The surface we are looking at lies on a DUF3788 family protein and is built mostly from helices. Small and aliphatic side chains offer places to bury nonpolar surface, interspersed with polar and charged residues. The starting design, a 65-residue minibinder, covered it with a five-stranded sheet.

Here is the target: MAISAFDDRSKQPTEEYLKATLGSAYALWTDLQNQIALTYSASPEWGYASKKSGWGMRMRAEKGKRVVLYMTPCKDYFIASFALGEKAVEALHESDLPASVLEIIDSAQKYVEGRAVRLEVRSAADVSSVVKIAAAKMAN

And here is the starting binder: MIKITEQVFKTKKITIRIFTIEIDDYFIHLIYKTEKGDKAMLSFYKGNELLFSKEITIKELKKLI

This is the structural model for those sequences.
Amino acid sequence: MAISAFDDRSKQPTEEYLKATLGSAYALWTDLQNQIALTYSASPEWGYASKKSGWGMRMRAEKGKRVVLYMTPCKDYFIASFALGEKAVEALHESDLPASVLEIIDSAQKYVEGRAVRLEVRSAADVSSVVKIAAAKMAN
Amino acid sequence: MIKITEQVFKTKKITIRIFTIEIDDYFIHLIYKTEKGDKAMLSFYKGNELLFSKEITIKELKKLI
């Protein structure tokens, strides 16, 4: 089973199927997408990464063409993913993020492009955490 | 319970501000850039139900305070 609920490479998700799959998380997804798009002049780009990962949405800022985050739709929730540099991580430790979120960030695997942070989004508080992580990334 | 926070993240070109208000199971957040635009996104939740989300200008926001 792919991480994404959308695992057919030949079928990019439609908005109708996305809404049905995310259920109550659809409002969280659209709110987050709209906030990222407005704040960073970011554009959504669907992509199929692999059979293991499936379809996900990349939010790419117009300026610098930086990827703000990836959003992977699942059944009744989604995953927000970031590649975080160490300056962004340092800034987040000075923020009011929940300790559980900071622990996820601290334990994330380090790669050349940064820490691979993945956060499940199921609540308004989760959206707020993701917004703060995105801000720390984009400020650093 | 009432929790109010402001988080500020700066770049060379922009300052990003996130204002969050949590009162019981209501959750409100506002994110904006003061150096690049006059718009903010206001989101208002009860629990995990988005009651509304709206672009608001800084000019409109100033009229409320």

Every structure and every effect on binding described here came from computation, and none was measured. A script chose the edits, and each variant was compared with the parent sequence, meaning the best design up to that point.

## Variant 1: A40V and Y45H

Together, A40V and Y45H gave a predicted loss. The binder's Tyr45 had rested against target Leu28, Asp31 and Ala124, hydrogen-bonding to the aspartate. Histidine kept that bond but no longer reached Leu28, while the new valine found no steady partner. The shorter ring may have cost useful packing, though the pairing leaves that uncertain.

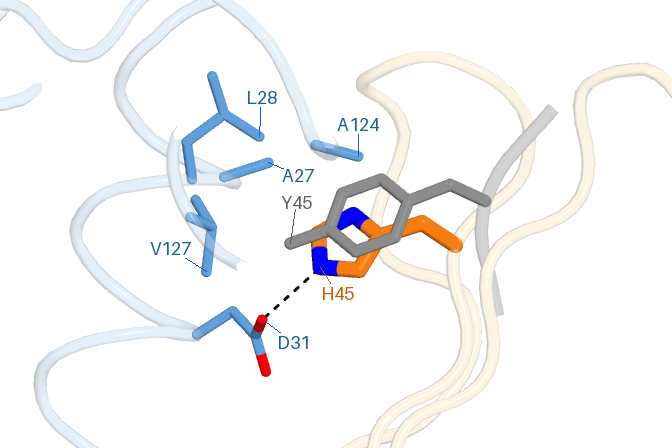
Y45H, with the old side chain in gray, the new one in orange, and target residues including Leu28, Asp31 and Ala124 in blue. Here and below, any dashes link polar atoms that lie close in one sampled model; only those that persist from model to model count as bonds in the text.

## Variant 2: Q7F and F27V

With Q7F and F27V, the modelled interface deteriorated. The binder's Phe7 lay against target Ser95, Asp96 and Lys132, but could not make glutamine's hydrogen bond to the Asp96 backbone. At binder position 27, valine lost the ring's contacts with target Ala124, Ala125 and Ser128. Either sacrifice could have mattered.

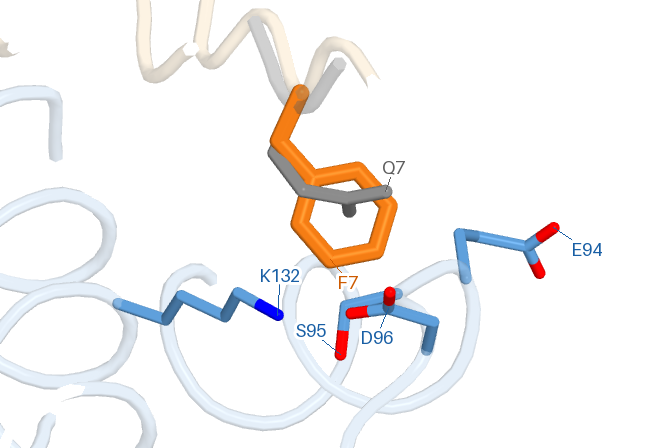
Q7F beside target Ser95, Asp96 and Lys132.

## Variant 3: T11W and T20M

The edits T11W and T20M made the design less likely to bind, by the model. Both side chains gained contact: binder Trp11 reached target Met138, and binder Met20 settled against target Ser128 and Lys132. Elsewhere, binder Ser43 lost its hydrogen bond to target Gln35. These mixed changes do not clearly explain the result.

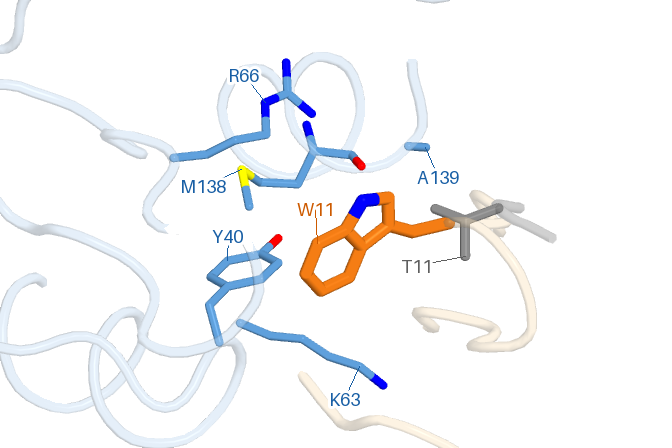
T11W near target Tyr40, Met138 and Ala139.

## Variant 4: T20E

On its own, T20E produced a predicted gain. The binder's Thr20, on the second strand, had only grazed target Ser128 and Lys132. Glutamate, longer and negatively charged, hydrogen-bonded to the serine and formed a salt bridge with the lysine. Those interactions apparently outweighed the like charge of target Asp96 nearby. T20E was carried forward.

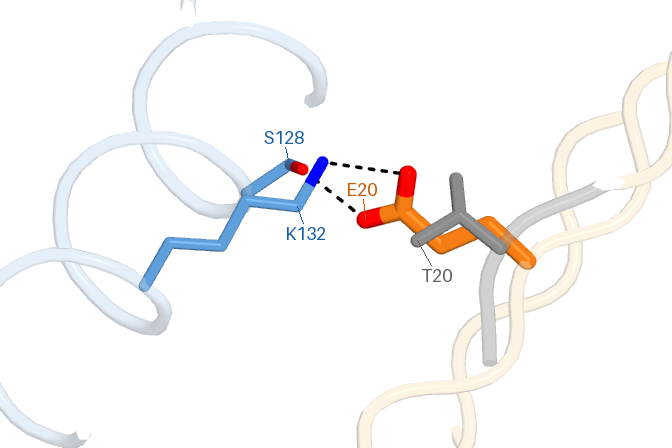
T20E with target Ser128 and Lys132.

## Variant 5: I31F and Y45V

Next came I31F with Y45V, and the predicted loss was large. In the parent sequence, Ile31 had touched target Thr39, and Tyr45 had supplied packing and a hydrogen bond at target Asp31. The variant could not be placed reliably on the target, so we have no new contacts to read. Crowding by phenylalanine and removal of the tyrosine were both possible causes.

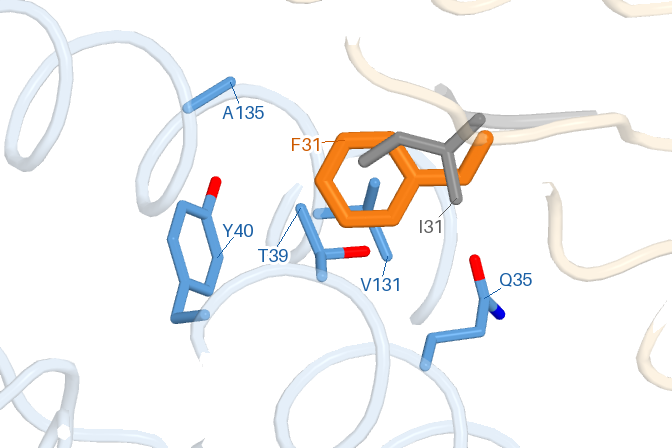
I31F with target Gln35, Thr39 and Val131.

## Variant 6: I31M and E55Y

Under I31M and E55Y, the modelled interface deteriorated sharply. Binder Met31 kept the contact with target Thr39 and added Gln35 and Val131. Binder Tyr55 leaned on target Leu38, as glutamate had. Although the binder's Ile16 lost touch with target Ala139, the contacts do not account for so large a decline.

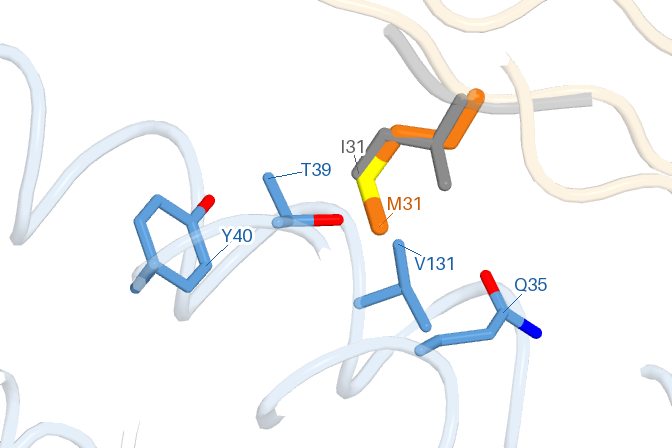
I31M among target Gln35, Thr39, Tyr40 and Val131.

## Variant 7: T11L and K39I

Combining T11L with K39I led to a predicted loss. In the parent sequence, the loop residue Thr11 had hydrogen-bonded to the backbone of target Ala139 and touched Asn140. Leucine, having no hydroxyl, kept only nonpolar contact with Ala139, and binder Ile14 and Ile16 lost contact with that alanine. Binder Ile39 met target Leu38 just as lysine had, so the loop seemed the likelier source of trouble.

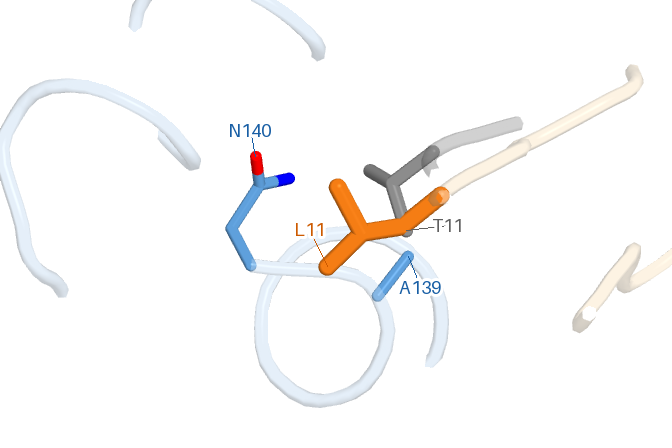
T11L next to target Ala139 and Asn140.

## Variant 8: I16L and L50V

The variant carrying I16L and L50V was far less likely to bind, by the model. Binder Leu16 stayed against target Tyr40 and Ala135 but traded Ala139 for Thr39, while binder position 50 switched from target Asp31 to Ala27. Meanwhile, the binder's Phe9 came away from target Ala91, Leu92 and Ser95. Small changes in branching and length may have altered how the whole sheet sat.

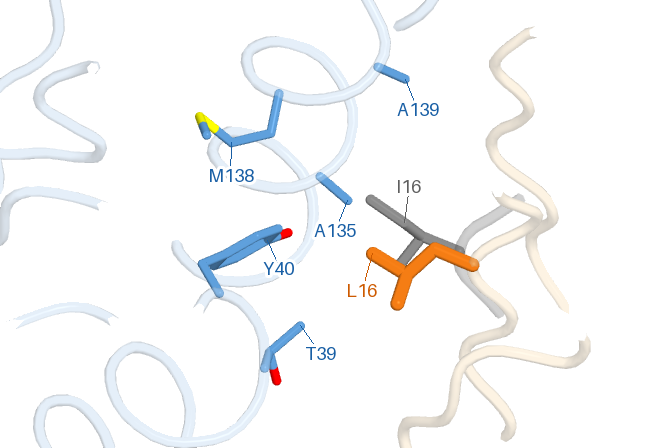
I16L facing target Thr39, Tyr40, Ala135 and Ala139.

## Variant 9: T11G and K33N

With T11G and K33N, the modelled interface improved. Binder Gly11 gave up threonine's hydrogen bond and only brushed target Ala139. Binder Asn33 preserved lysine's bond to the backbone of target Thr39, without the accompanying packing. Nearby, binder Ile14 gained contact with target Tyr40. Perhaps glycine let the loop settle more comfortably, but neither edit can take the credit alone. Both joined T20E in the parent sequence.

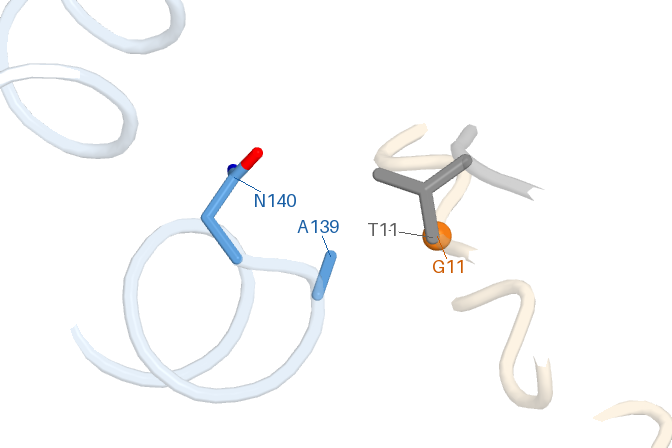
T11G beside target Ala139 and Asn140.

## Variant 10: F9R

The single edit F9R brought a predicted loss. The binder's Phe9 had nestled among target Leu92, Ser95, Lys132, Ala135 and Ala136. Arginine hydrogen-bonded to the backbone of target Ala91, but its packing extended only to that residue and Ala135. A flexible, charged side chain was probably a poor substitute for a ring in this largely nonpolar patch.

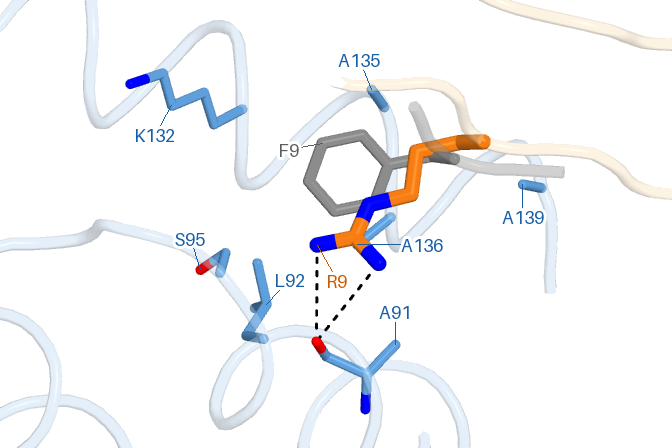
F9R among target Ala91, Leu92, Ser95, Ala135 and Ala136.

## Variant 11: A40L

After A40L, the design was about as likely to bind as before, by the model. Binder Ala40 had scarcely reached target Leu38, and leucine made no lasting contact, suggesting that this position contributed little to the interface. The edit was not kept.

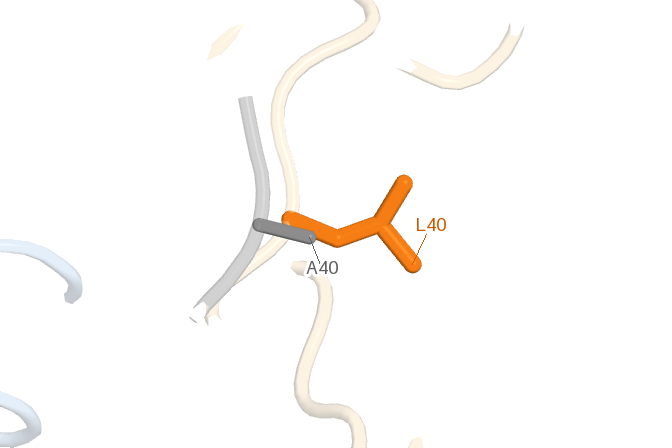
A40L, with no target residue close enough to be drawn.

## Variant 12: G11Q and K36Q

The pair G11Q and K36Q resulted in a predicted loss. Binder Gln36 retained lysine's hydrogen bond to target Ser41 and added contact with Thr39. Binder Gln11 pressed against target Ala139, while the binder's Ile14 lost both that alanine and target Tyr40. A larger residue at position 11 may have disturbed the loop, which would fit the tryptophan and leucine variants, although each carried another edit.

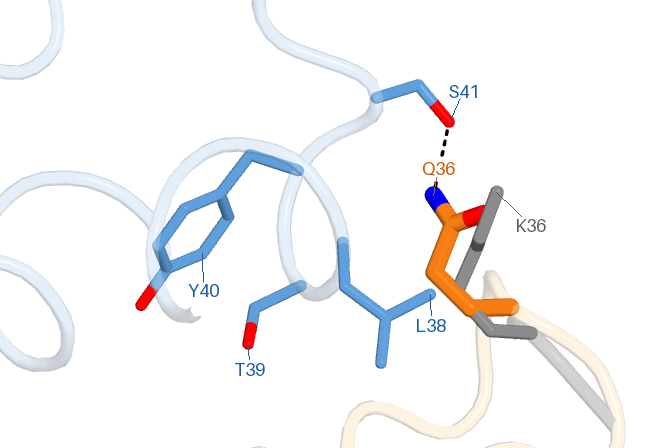
K36Q alongside target Leu38, Thr39 and Ser41.

## Variant 13: Q7R and H29F

When Q7R and H29F were introduced, the modelled interface deteriorated. Binder Arg7 exchanged a hydrogen bond to the backbone of target Asp96 for a salt bridge with its side chain. Binder Phe29 lay against target Gln35, Val127 and Val131, without histidine's hydrogen bond to Gln35. The new interactions presumably did not repay what was lost.

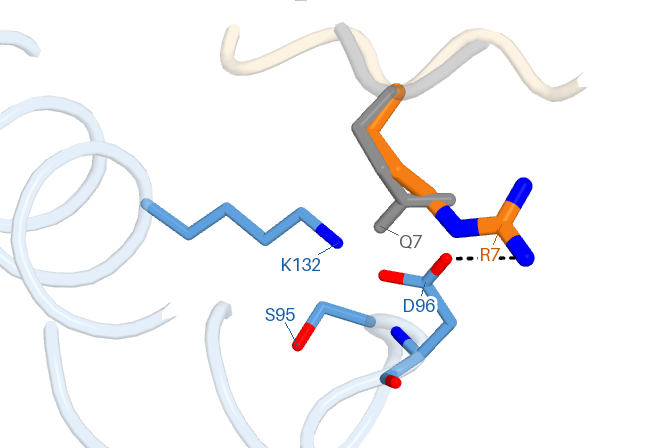
Q7R near target Ser95, Asp96 and Lys132.

## Variant 14: K10T and K36L

K10T and K36L left predicted binding essentially unchanged. Binder position 10 only skimmed target Ala139, before and after. Binder Leu36 gave up the hydrogen bond to target Ser41 and made just glancing contact, so that bond appeared dispensable. The parent sequence stayed as it was.

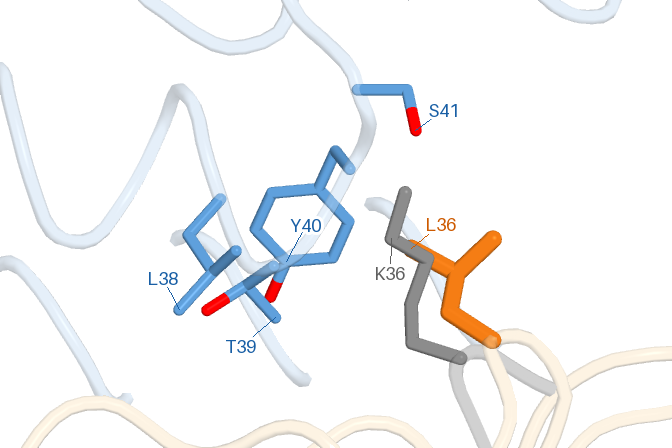
K36L by target Leu38, Thr39, Tyr40 and Ser41.

## Variant 15: I18Y and N48F

For I18Y with N48F, the result was a large predicted loss. Binder Tyr18 kept isoleucine's contacts with target Val131 and Lys132 and added a hydrogen bond to Ser128. However, binder His29 and Ile31 lost packing on the neighbouring strand, possibly because of the bulkier ring. Binder Phe48 still touched target Ser123 but forfeited asparagine's bond to the Ala124 backbone, another plausible cost.

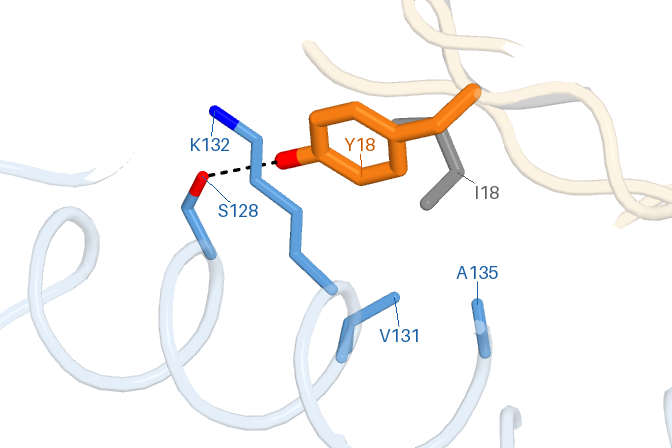
I18Y against target Ser128, Val131 and Lys132.

## Variant 16: F9V and I14Y

With F9V and I14Y in place, the model found binding less likely. Of the target residues that had surrounded the binder's Phe9, valine reached only Ala135. Binder Tyr14 held on to target Tyr40 and swapped Ala139 for Met138. As with arginine, losing the ring's broad coverage was a reasonable explanation, though here it was not isolated.

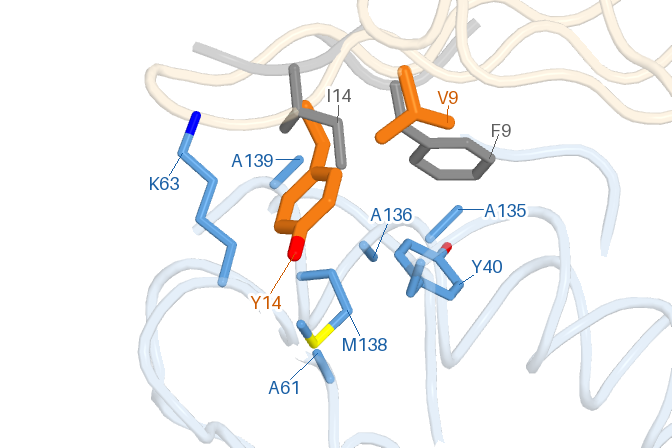
F9V and I14Y with target Tyr40, Ala135, Met138 and Ala139.

## Variant 17: H29M and M41F

H29M together with M41F made the design more likely to bind, by the model. Binder Met29 stayed against target Val131 and gave up the hydrogen bond to Gln35, so that bond was evidently not essential. Binder Phe41 covered target Asn34, Gln35 and Leu38, as methionine had, perhaps more snugly with its rigid ring. Elsewhere, binder Phe9 regained target Ala91, and binder Ser53 hydrogen-bonded to target Asp31. Both edits were kept, their separate contributions unknown.

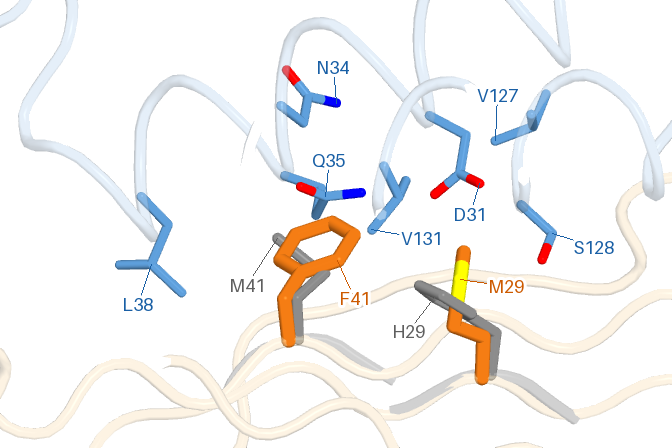
M41F and H29M with target Asn34, Gln35, Leu38 and Val131.

## What this target wants

That last variant was the best overall, carrying T11G, T20E, H29M, K33N and M41F. By the model, it was far more likely to bind than the starting design, and its interface was predicted with confidence.

Its sequence was: MIKITEQVFKGKKITIRIFEIEIDDYFIMLIYNTEKGDKAFLSFYKGNELLFSKEITIKELKKLI

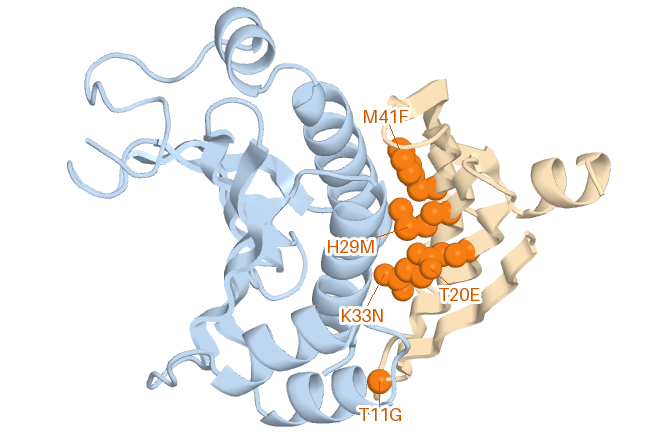
The final complex, with the target in pale blue, the binder in pale orange, and side chains that differ from the start as orange spheres.

The clearest lessons came from single edits. The predictions favored phenylalanine at binder position 9, spanning the patch around target Leu92 and Ala135, and glutamate at position 20, paired with target Ser128 and Lys132.

Paired edits gave more tentative advice. Across the binder's sheet, the predictions favored isoleucines at 16, 18 and 31, with Met29 against target Val131 and Phe41 over target Gln35 and Leu38. Around that nonpolar centre, they favored side chains able to donate hydrogen bonds: binder Tyr45 to target Asp31, and binder Gln7, Asn33 and Asn48 to the target's backbone. Glycine appeared to suit the binder's loop at 11, while positions 10, 36 and 40 tolerated some change.

The things to avoid in the binder, on these predictions, were smaller replacements for the rings at 9, 27 and 45, a charge at 9, bulk at 11, and reshaping of the central isoleucines. Extra contact alone was an unreliable guide, since several variants reached more of the target with a new side chain and still ended in a predicted loss.